# Recognition of SrrA by a Nanobody

The starting design was a single-domain antibody (VHH) of 114 residues, modelled against the bacterial transcriptional regulatory protein SrrA.

Target sequence: MRRNHSPVSDVLKFRDLTIDPHEFRVLKGDEEVHLLPKEFRLLEFLVRHPNQVFSAEELLASVWESDTDALLDTVRGHVTRLRKKLDSEGMSSIIATVYGVGYKLGPDNA

Starting nanobody: QVQLVESGGGLVQVGGSLRLSCVVSGSISDDTLYGWYRQAPGKRREMVADIWDDGSTRYAGSVKGRFTISRDNAKKTSYLQMNNVKPEDTGVYYCRLHSDRTYWGQGTQVTVSS

This is the structural model for those sequences.
Amino acid sequence: MRRNHSPVSDVLKFRDLTIDPHEFRVLKGDEEVHLLPKEFRLLEFLVRHPNQVFSAEELLASVWESDTDALLDTVRGHVTRLRKKLDSEGMSSIIATVYGVGYKLGPDNA
Amino acid sequence: QVQLVESGGGLVQVGGSLRLSCVVSGSISDDTLYGWYRQAPGKRREMVADIWDDGSTRYAGSVKGRFTISRDNAKKTSYLQMNNVKPEDTGVYYCRLHSDRTYWGQGTQVTVSS
């Protein structure tokens, strides 16, 4: 897997989502869903690290990096908006909460 | 309404330098990602560089080390400093703003001559 990301040509797939990091585009099935920049960055981060649990603090550091104005509630808000935009009826959320620990990418086939 | 206006394009000699600017007018959200894309005749538009609100950047391999993207949040402006330009850098350069929606500028022509 040790690829340089030049070009960043990896289109990512998770459930019915197709994620294009070059165009910052997400398709749910065949329909485009607009994500704000940090929503996209958070989704991409989780999809690139399946089966790993990240605390809100870890997500803040990884996705918001040097942004000293971002708060832990910012992470929760973005997770909520991602769920609202991308979850499907009858399936578990694309982002799972691990109570007392943080968040992880949901199961690929739920 | 949001508008993006590129400037700074033109004719530049091989090995020279050029600085492109993109000014955003209108109301935009705080969560912003500026980018520069380019399109040569007969080719697809390709990413050149992007810069997040926290200052992190990404570059296409063909321009890394020669081009620098920057932003001035107070002026709602992004810049592309193009150094040591090559003939393959010729094309129309578009600024892009990704925020509540995706916005594109009209494009500015850069022509690298020998």

Both chains are numbered sequentially, without an antibody numbering scheme. All structures and binding effects described here were computed rather than measured.

The nanobody sat across the target's strand residue Phe24, the neighbouring loops and a helix bearing Pro37, Lys38 and Arg41. Its Leu33, Asp50, Trp52, Arg58 and Arg96 gathered around Phe24. Asp31 in CDR1 and Asp53 in CDR2 formed salt bridges with the target's Lys38, while CDR3 hydrogen-bonded along the target's His34 and Leu35. Each step was compared with the baseline, the best design up to that point.

## 1. Asp54Thr

The mutation evaluated was Asp54Thr in CDR2, and the result was a predicted tighter binder than the baseline. The aspartate had formed a salt bridge with the target's Arg41, but also lay near the like charge of its Glu65. Threonine gave up the bridge, hydrogen-bonded to Glu65 and packed against both that residue and the target's Trp64. A neutral hydroxyl probably suited this patch of mixed charge better than a carboxylate. Thr54 entered the baseline.

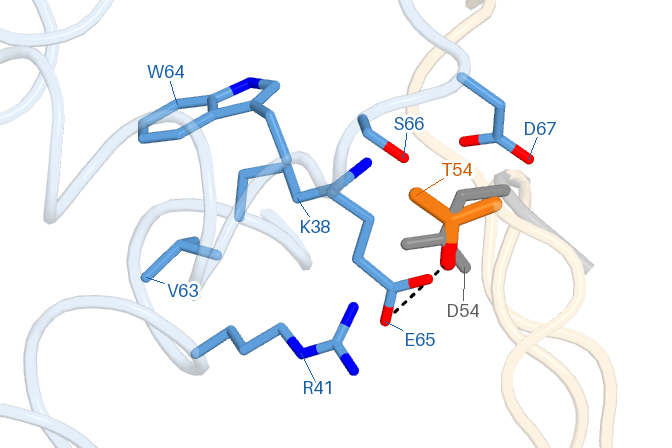
Asp54Thr near the target's Arg41, Trp64 and Glu65, with the old side chain gray, the new one orange and target residues blue. In every panel, a dashed line is a polar contact in that particular model; a bond that most other predictions lack is treated as absent in the text.

## 2. Asp31Ile and Ser56His

Computationally, the nanobody carrying Asp31Ile and Ser56His bound far less favorably than the baseline, and it could not be placed reliably. Asp31 had packed against the target's Pro37 and engaged Lys38 through both a salt bridge and a backbone hydrogen bond. Ser56 in CDR2 had hydrogen-bonded to the target's Arg41. Isoleucine cannot pair with a charge, and histidine needs more room than serine, so either might have been responsible. Neither was kept.

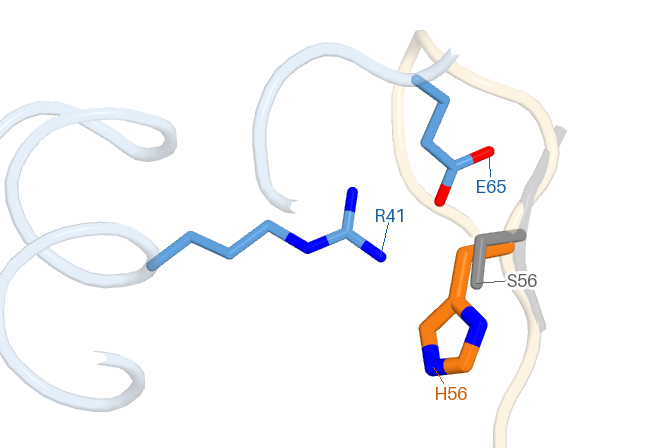
Ser56His laid onto the earlier pose, beside the target's Arg41 and Glu65.

## 3. Asp50Glu

For Asp50Glu, predicted binding was much lower, with no dependable bound arrangement. Asp50 in CDR2 had rested against the target's Phe24. Glutamate keeps the charge and adds just a methylene group, which suggested little room for a longer acid beside the ring. The mutation was discarded.

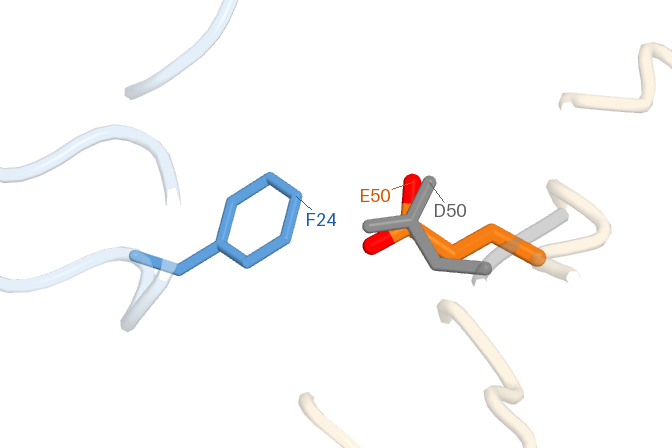
Asp50Glu beside the target's Phe24.

## 4. Leu33Tyr and Ser99Leu

Leu33Tyr in CDR1 and Ser99Leu in CDR3 together strongly disfavored modelled binding, leaving the orientation uncertain. Leu33 had made nonpolar contact with the target's Phe24 and Pro37, where a rigid phenol might fit poorly. Ser99 had bonded to the target's His34 through its backbone, which leucine could in principle also do. The two effects could not be separated, and the baseline stood.

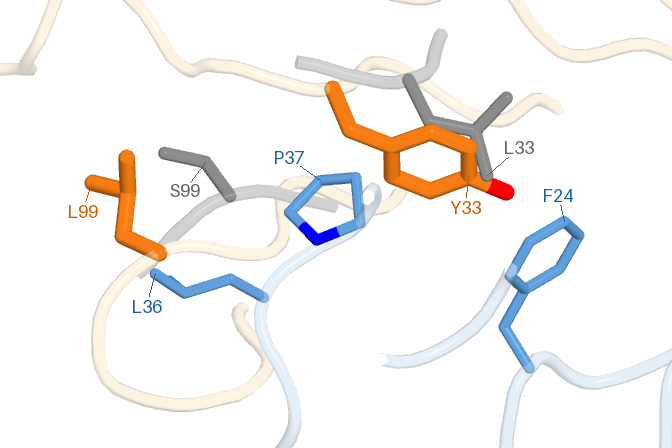
Leu33Tyr and Ser99Leu with the target's Phe24, Leu36 and Pro37.

## 5. His98Asp and Arg101Asn

Introducing His98Asp and Arg101Asn into CDR3 sharply decreased predicted affinity, and no credible complex emerged. His98 had packed on the target's His34 and Pro37 and hydrogen-bonded to the backbone of Leu35, whereas Arg101 only grazed His34. Exchanging a well-packed ring for a short acid seemed the likelier cause, though it was not tested alone. Both mutations were dropped.

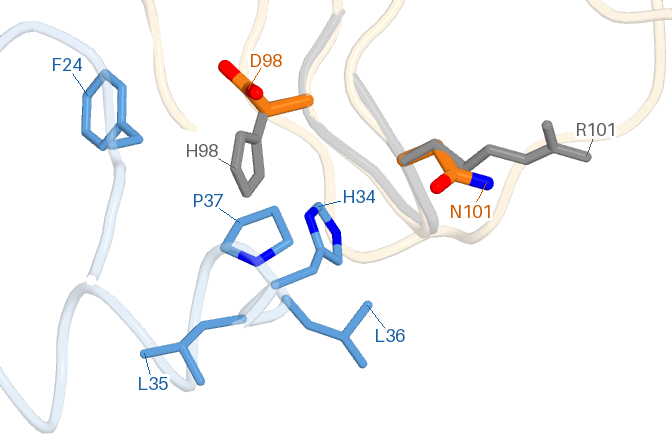
His98Asp and Arg101Asn laid onto the earlier pose, near the target's His34, Leu35 and Pro37.

## 6. Leu33Gln and Asp100Asn

The pair evaluated was Leu33Gln and Asp100Asn, which gave a far looser predicted binder with no well-defined placement. Glutamine put a polar amide where leucine had covered the target's nonpolar Phe24 and Pro37. Asp100 in CDR3 had bonded to the target's His34 through its backbone, so its replacement looked milder, although that remained an inference. The pair was set aside.

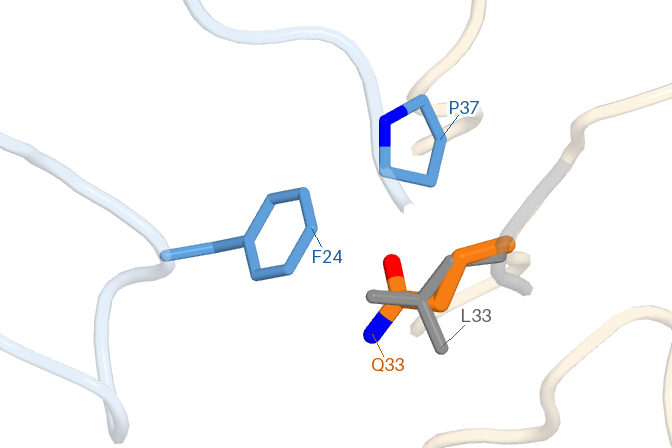
Leu33Gln beside the target's Phe24 and Pro37.

## 7. Leu33Met

Computationally, the nanobody carrying Leu33Met bound much less favorably than the baseline. Methionine still touched the target's Phe24 but lost Pro37, and a new salt bridge from the nanobody's Arg58 to the target's Glu44 did not compensate. Hydrophobicity alone was apparently insufficient: the compact, branched leucine seemed better shaped to meet both residues. Leu33 stayed.

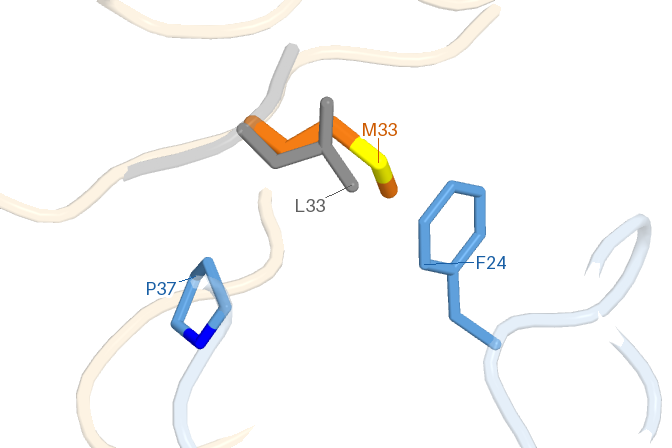
Leu33Met with the target's Phe24 and Pro37.

## 8. Arg58Met and Arg101Asn

For Arg58Met combined with Arg101Asn, computed binding was far lower, and the docking was unreliable. Arg58 in CDR2 had hydrogen-bonded to the backbone of the target's Pro21. Methionine offers a long chain without the guanidinium donor, a plausible reason for the decline, although loss of the peripheral Arg101 could have contributed. Neither change was adopted.

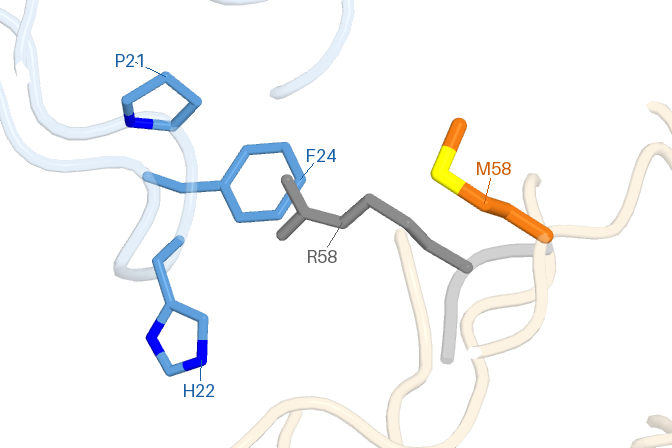
Arg58Met near the target's Pro21, His22 and Phe24.

## 9. Arg101Ser

Arg101Ser in CDR3 had an essentially neutral influence on predicted binding. Where arginine had only brushed the target's His34, serine made a backbone hydrogen bond to it. The arginine side chain thus appeared dispensable, which pointed toward positions 98 and 58 in steps 5 and 8, though asparagine itself was never isolated. The baseline was unchanged.

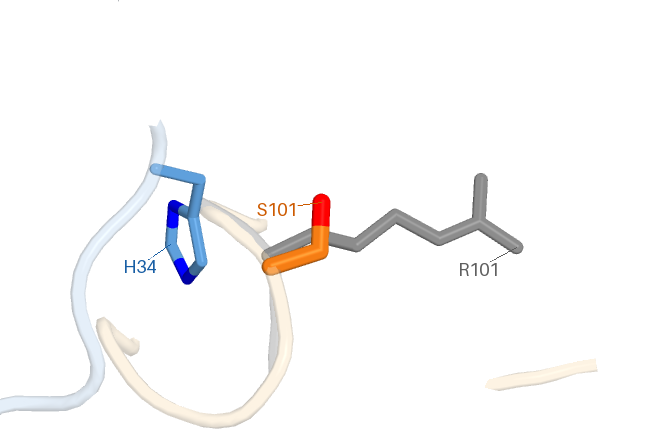
Arg101Ser beside the target's His34.

## 10. Ser99Met and Arg101His

Introducing Ser99Met and Arg101His into CDR3 increased predicted affinity. Met99 preserved the backbone hydrogen bond to the target's His34, and His101 remained as marginal a contact as arginine had been. Elsewhere, the nanobody's Trp52 gained packing against the target's Lys38. The local contacts did not explain the improvement, and neither mutation could be credited alone. Both were carried forward.

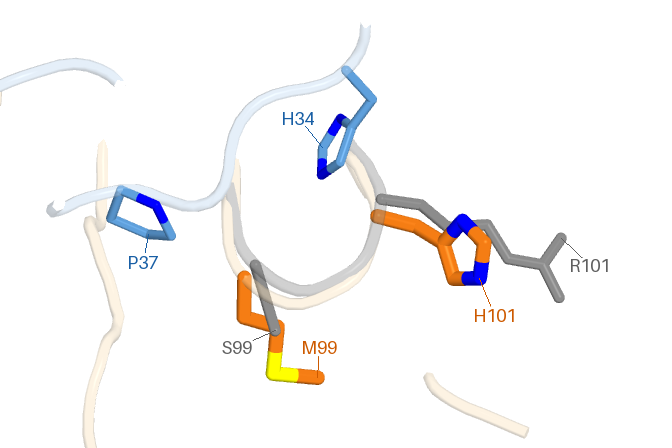
Ser99Met and Arg101His with the target's His34 and Pro37.

## 11. Thr32Gly and Ser56Arg

Evaluation of Thr32Gly with Ser56Arg gave a much looser predicted binder, whose position on the target was unresolved. Thr32 had scarcely reached the target's Pro37, but glycine might have made CDR1 too flexible. Ser56 by now hydrogen-bonded to the target's Glu65. Arginine could in principle pair with that acid, yet would bring bulk and positive charge near the target's Arg41. As in step 2, crowding was possible but unproven. The baseline was retained.

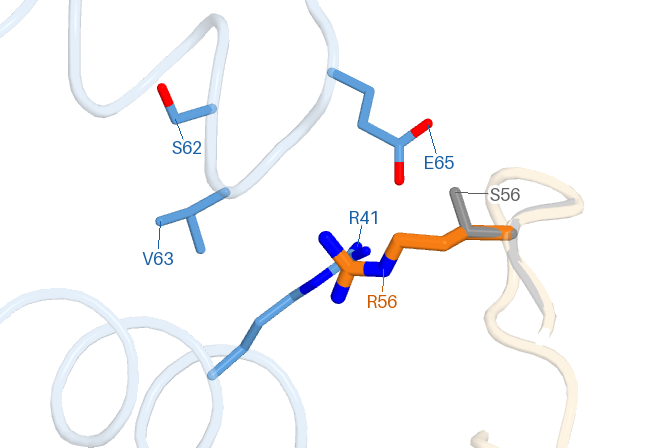
Ser56Arg laid onto the earlier pose, near the target's Arg41 and Glu65.

## 12. Arg58Ile

Computationally, the nanobody carrying Arg58Ile bound far less favorably than the baseline and yielded no trustworthy pose. Isoleucine could not reproduce the arginine's hydrogen bond to the backbone of the target's Pro21. Because this mutation stood alone, it gave direct support to the inference that a long hydrogen-bond donor mattered here. Arg58 remained.

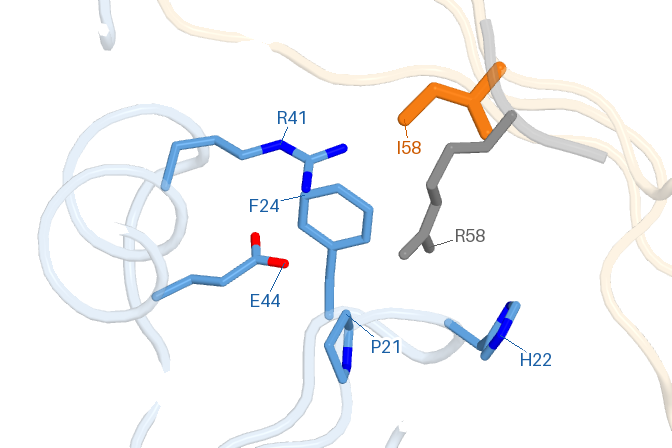
Arg58Ile among the target's Pro21, His22, Phe24, Arg41 and Glu44.

## 13. Leu33Phe and Arg58Asn

For Leu33Phe with Arg58Asn, predicted binding was much lower, and the complex was poorly defined. Phenylalanine is broader than the leucine that had fitted against the target's Phe24 and Pro37. Asparagine can donate hydrogen bonds, but was probably too short to reach the target's Pro21 as arginine had. Either could account for the loss, and neither was kept.

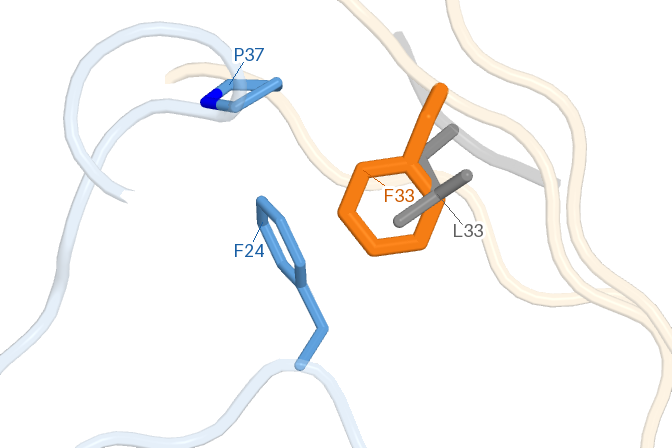
Leu33Phe next to the target's Phe24 and Pro37.

## 14. Asp100His and Thr102Tyr

Asp100His and Thr102Tyr in CDR3 together favored modelled binding. His100 kept the backbone bond to the target's His34 and added packing on Leu36. Thr102 had hardly met His34, whereas tyrosine lay against the target's His34 and Arg25 and hydrogen-bonded to the Phe24 backbone.

The nanobody's Arg96 shifted its packing from the target's Phe24 to Glu23, nearing the like charge of Arg25, and its His98 lost contact with His34. The added ring contacts probably outweighed these costs, though their separate shares were unknown. Both mutations joined the baseline.

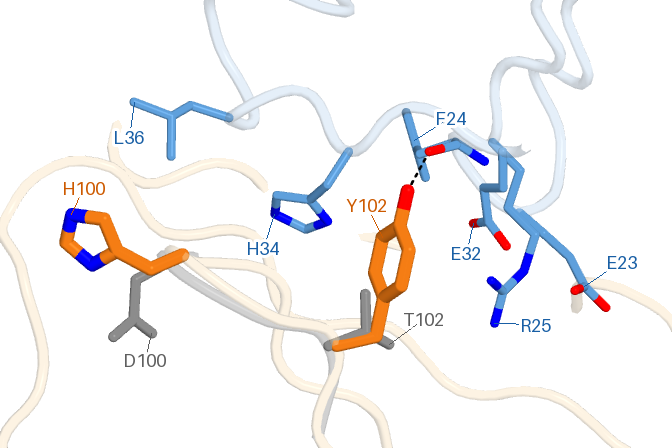
Asp100His and Thr102Tyr with the target's Phe24, Arg25, His34 and Leu36.

## 15. Asp50Asn

Introducing Asp50Asn into CDR2 increased predicted affinity. Asparagine packed on the target's Phe24 as aspartate had. Around it, the nanobody's Thr54 gained a hydrogen bond to the target's Arg41, while Arg58 and Arg96 formed salt bridges with the target's Glu44 and Glu23, respectively. Some packing by the nanobody's Trp52, Arg96 and His98 was lost. Read alongside step 3, this suggested a site suited to aspartate's size but better served without its charge. Asn50 was kept.

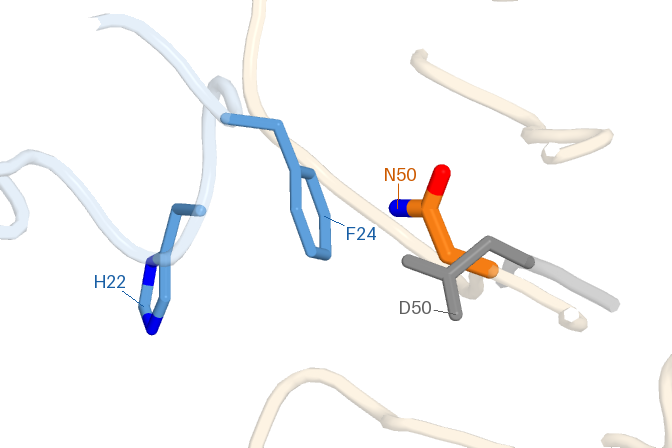
Asp50Asn near the target's His22 and Phe24.

## 16. Leu33Phe and Arg96Val

The combination evaluated was Leu33Phe and Arg96Val, and it produced a far looser predicted binder with no settled orientation. Valine removed the like charge near the target's Arg25, but could supply neither the salt bridge nor the backbone hydrogen bond that Arg96 had made with the target's Glu23. Since phenylalanine also displaced the sensitive Leu33 from the target's Phe24 and Pro37, the cost of losing Arg96 stayed uncertain. The baseline held.

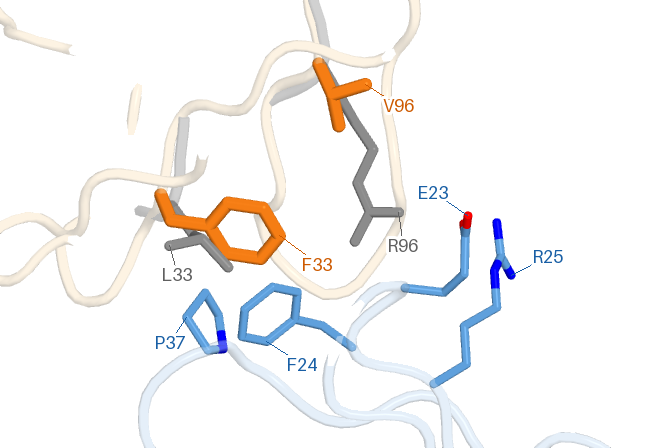
Leu33Phe and Arg96Val laid onto the earlier pose, with the target's Glu23, Phe24, Arg25 and Pro37.

## 17. Asp31Ser and Met99Ile

Computationally, the nanobody carrying Asp31Ser and Met99Ile bound far less favorably than the baseline, without a convincing placement. Serine, although polar, could not maintain Asp31's salt bridge to the target's Lys38. Isoleucine, branched close to the main chain, might have disturbed the backbone bond from position 99 to the target's His34. The causes were not separable, and neither mutation was retained.

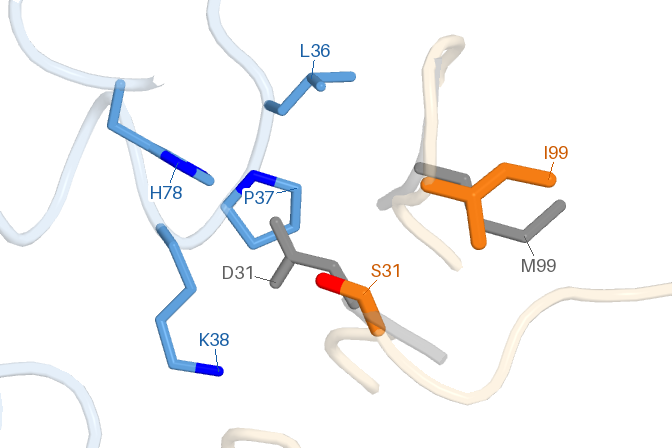
Asp31Ser and Met99Ile laid onto the earlier pose, near the target's Leu36, Pro37, Lys38 and His78.

## What the target favors

The best design was the one reached in step 15, carrying Asp50Asn, Asp54Thr, Ser99Met, Asp100His, Arg101His and Thr102Tyr. It had a confidently modelled interface and was predicted to bind far better than the starting nanobody.

Final nanobody: QVQLVESGGGLVQVGGSLRLSCVVSGSISDDTLYGWYRQAPGKRREMVANIWDTGSTRYAGSVKGRFTISRDNAKKTSYLQMNNVKPEDTGVYYCRLHMHHYYWGQGTQVTVSS

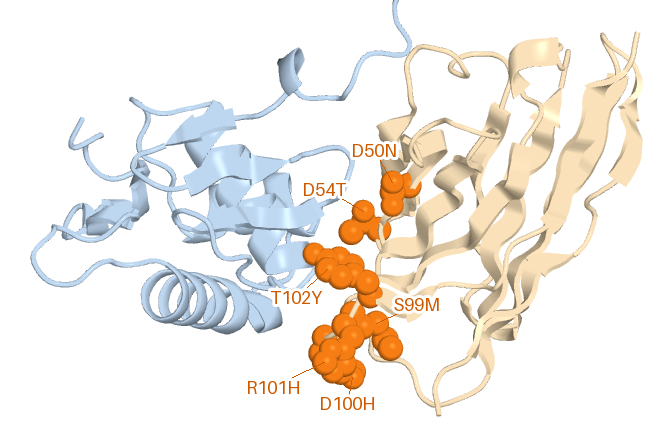
The final complex, with SrrA pale blue, the nanobody pale orange and side chains that differ from the start as orange spheres.

The predictions favored a close fit around the target's Phe24 and Pro37, with leucine at nanobody position 33 and a short, neutral amide at 50. Trp52 packed on Phe24 throughout the comparison of start and finish, but was never varied. Arg58 was favored for its reach to the target's Pro21 and Glu44, and neutral Thr54 for the mixed charges of the target's Arg41 and Glu65.

Along the target's His34, the models favored backbone hydrogen bonds from CDR3, with Met99 and His101 improving the design as one pair and His100 and Tyr102 as another. Paired mutations gave weaker grounds for preserving an acid at nanobody position 31, a small hydroxyl at 56, arginine at 96 and histidine at 98.

The clearest changes to avoid, by these predictions, were replacing Leu33 even with methionine, lengthening the acid at position 50, and exchanging Arg58 for a nonpolar side chain.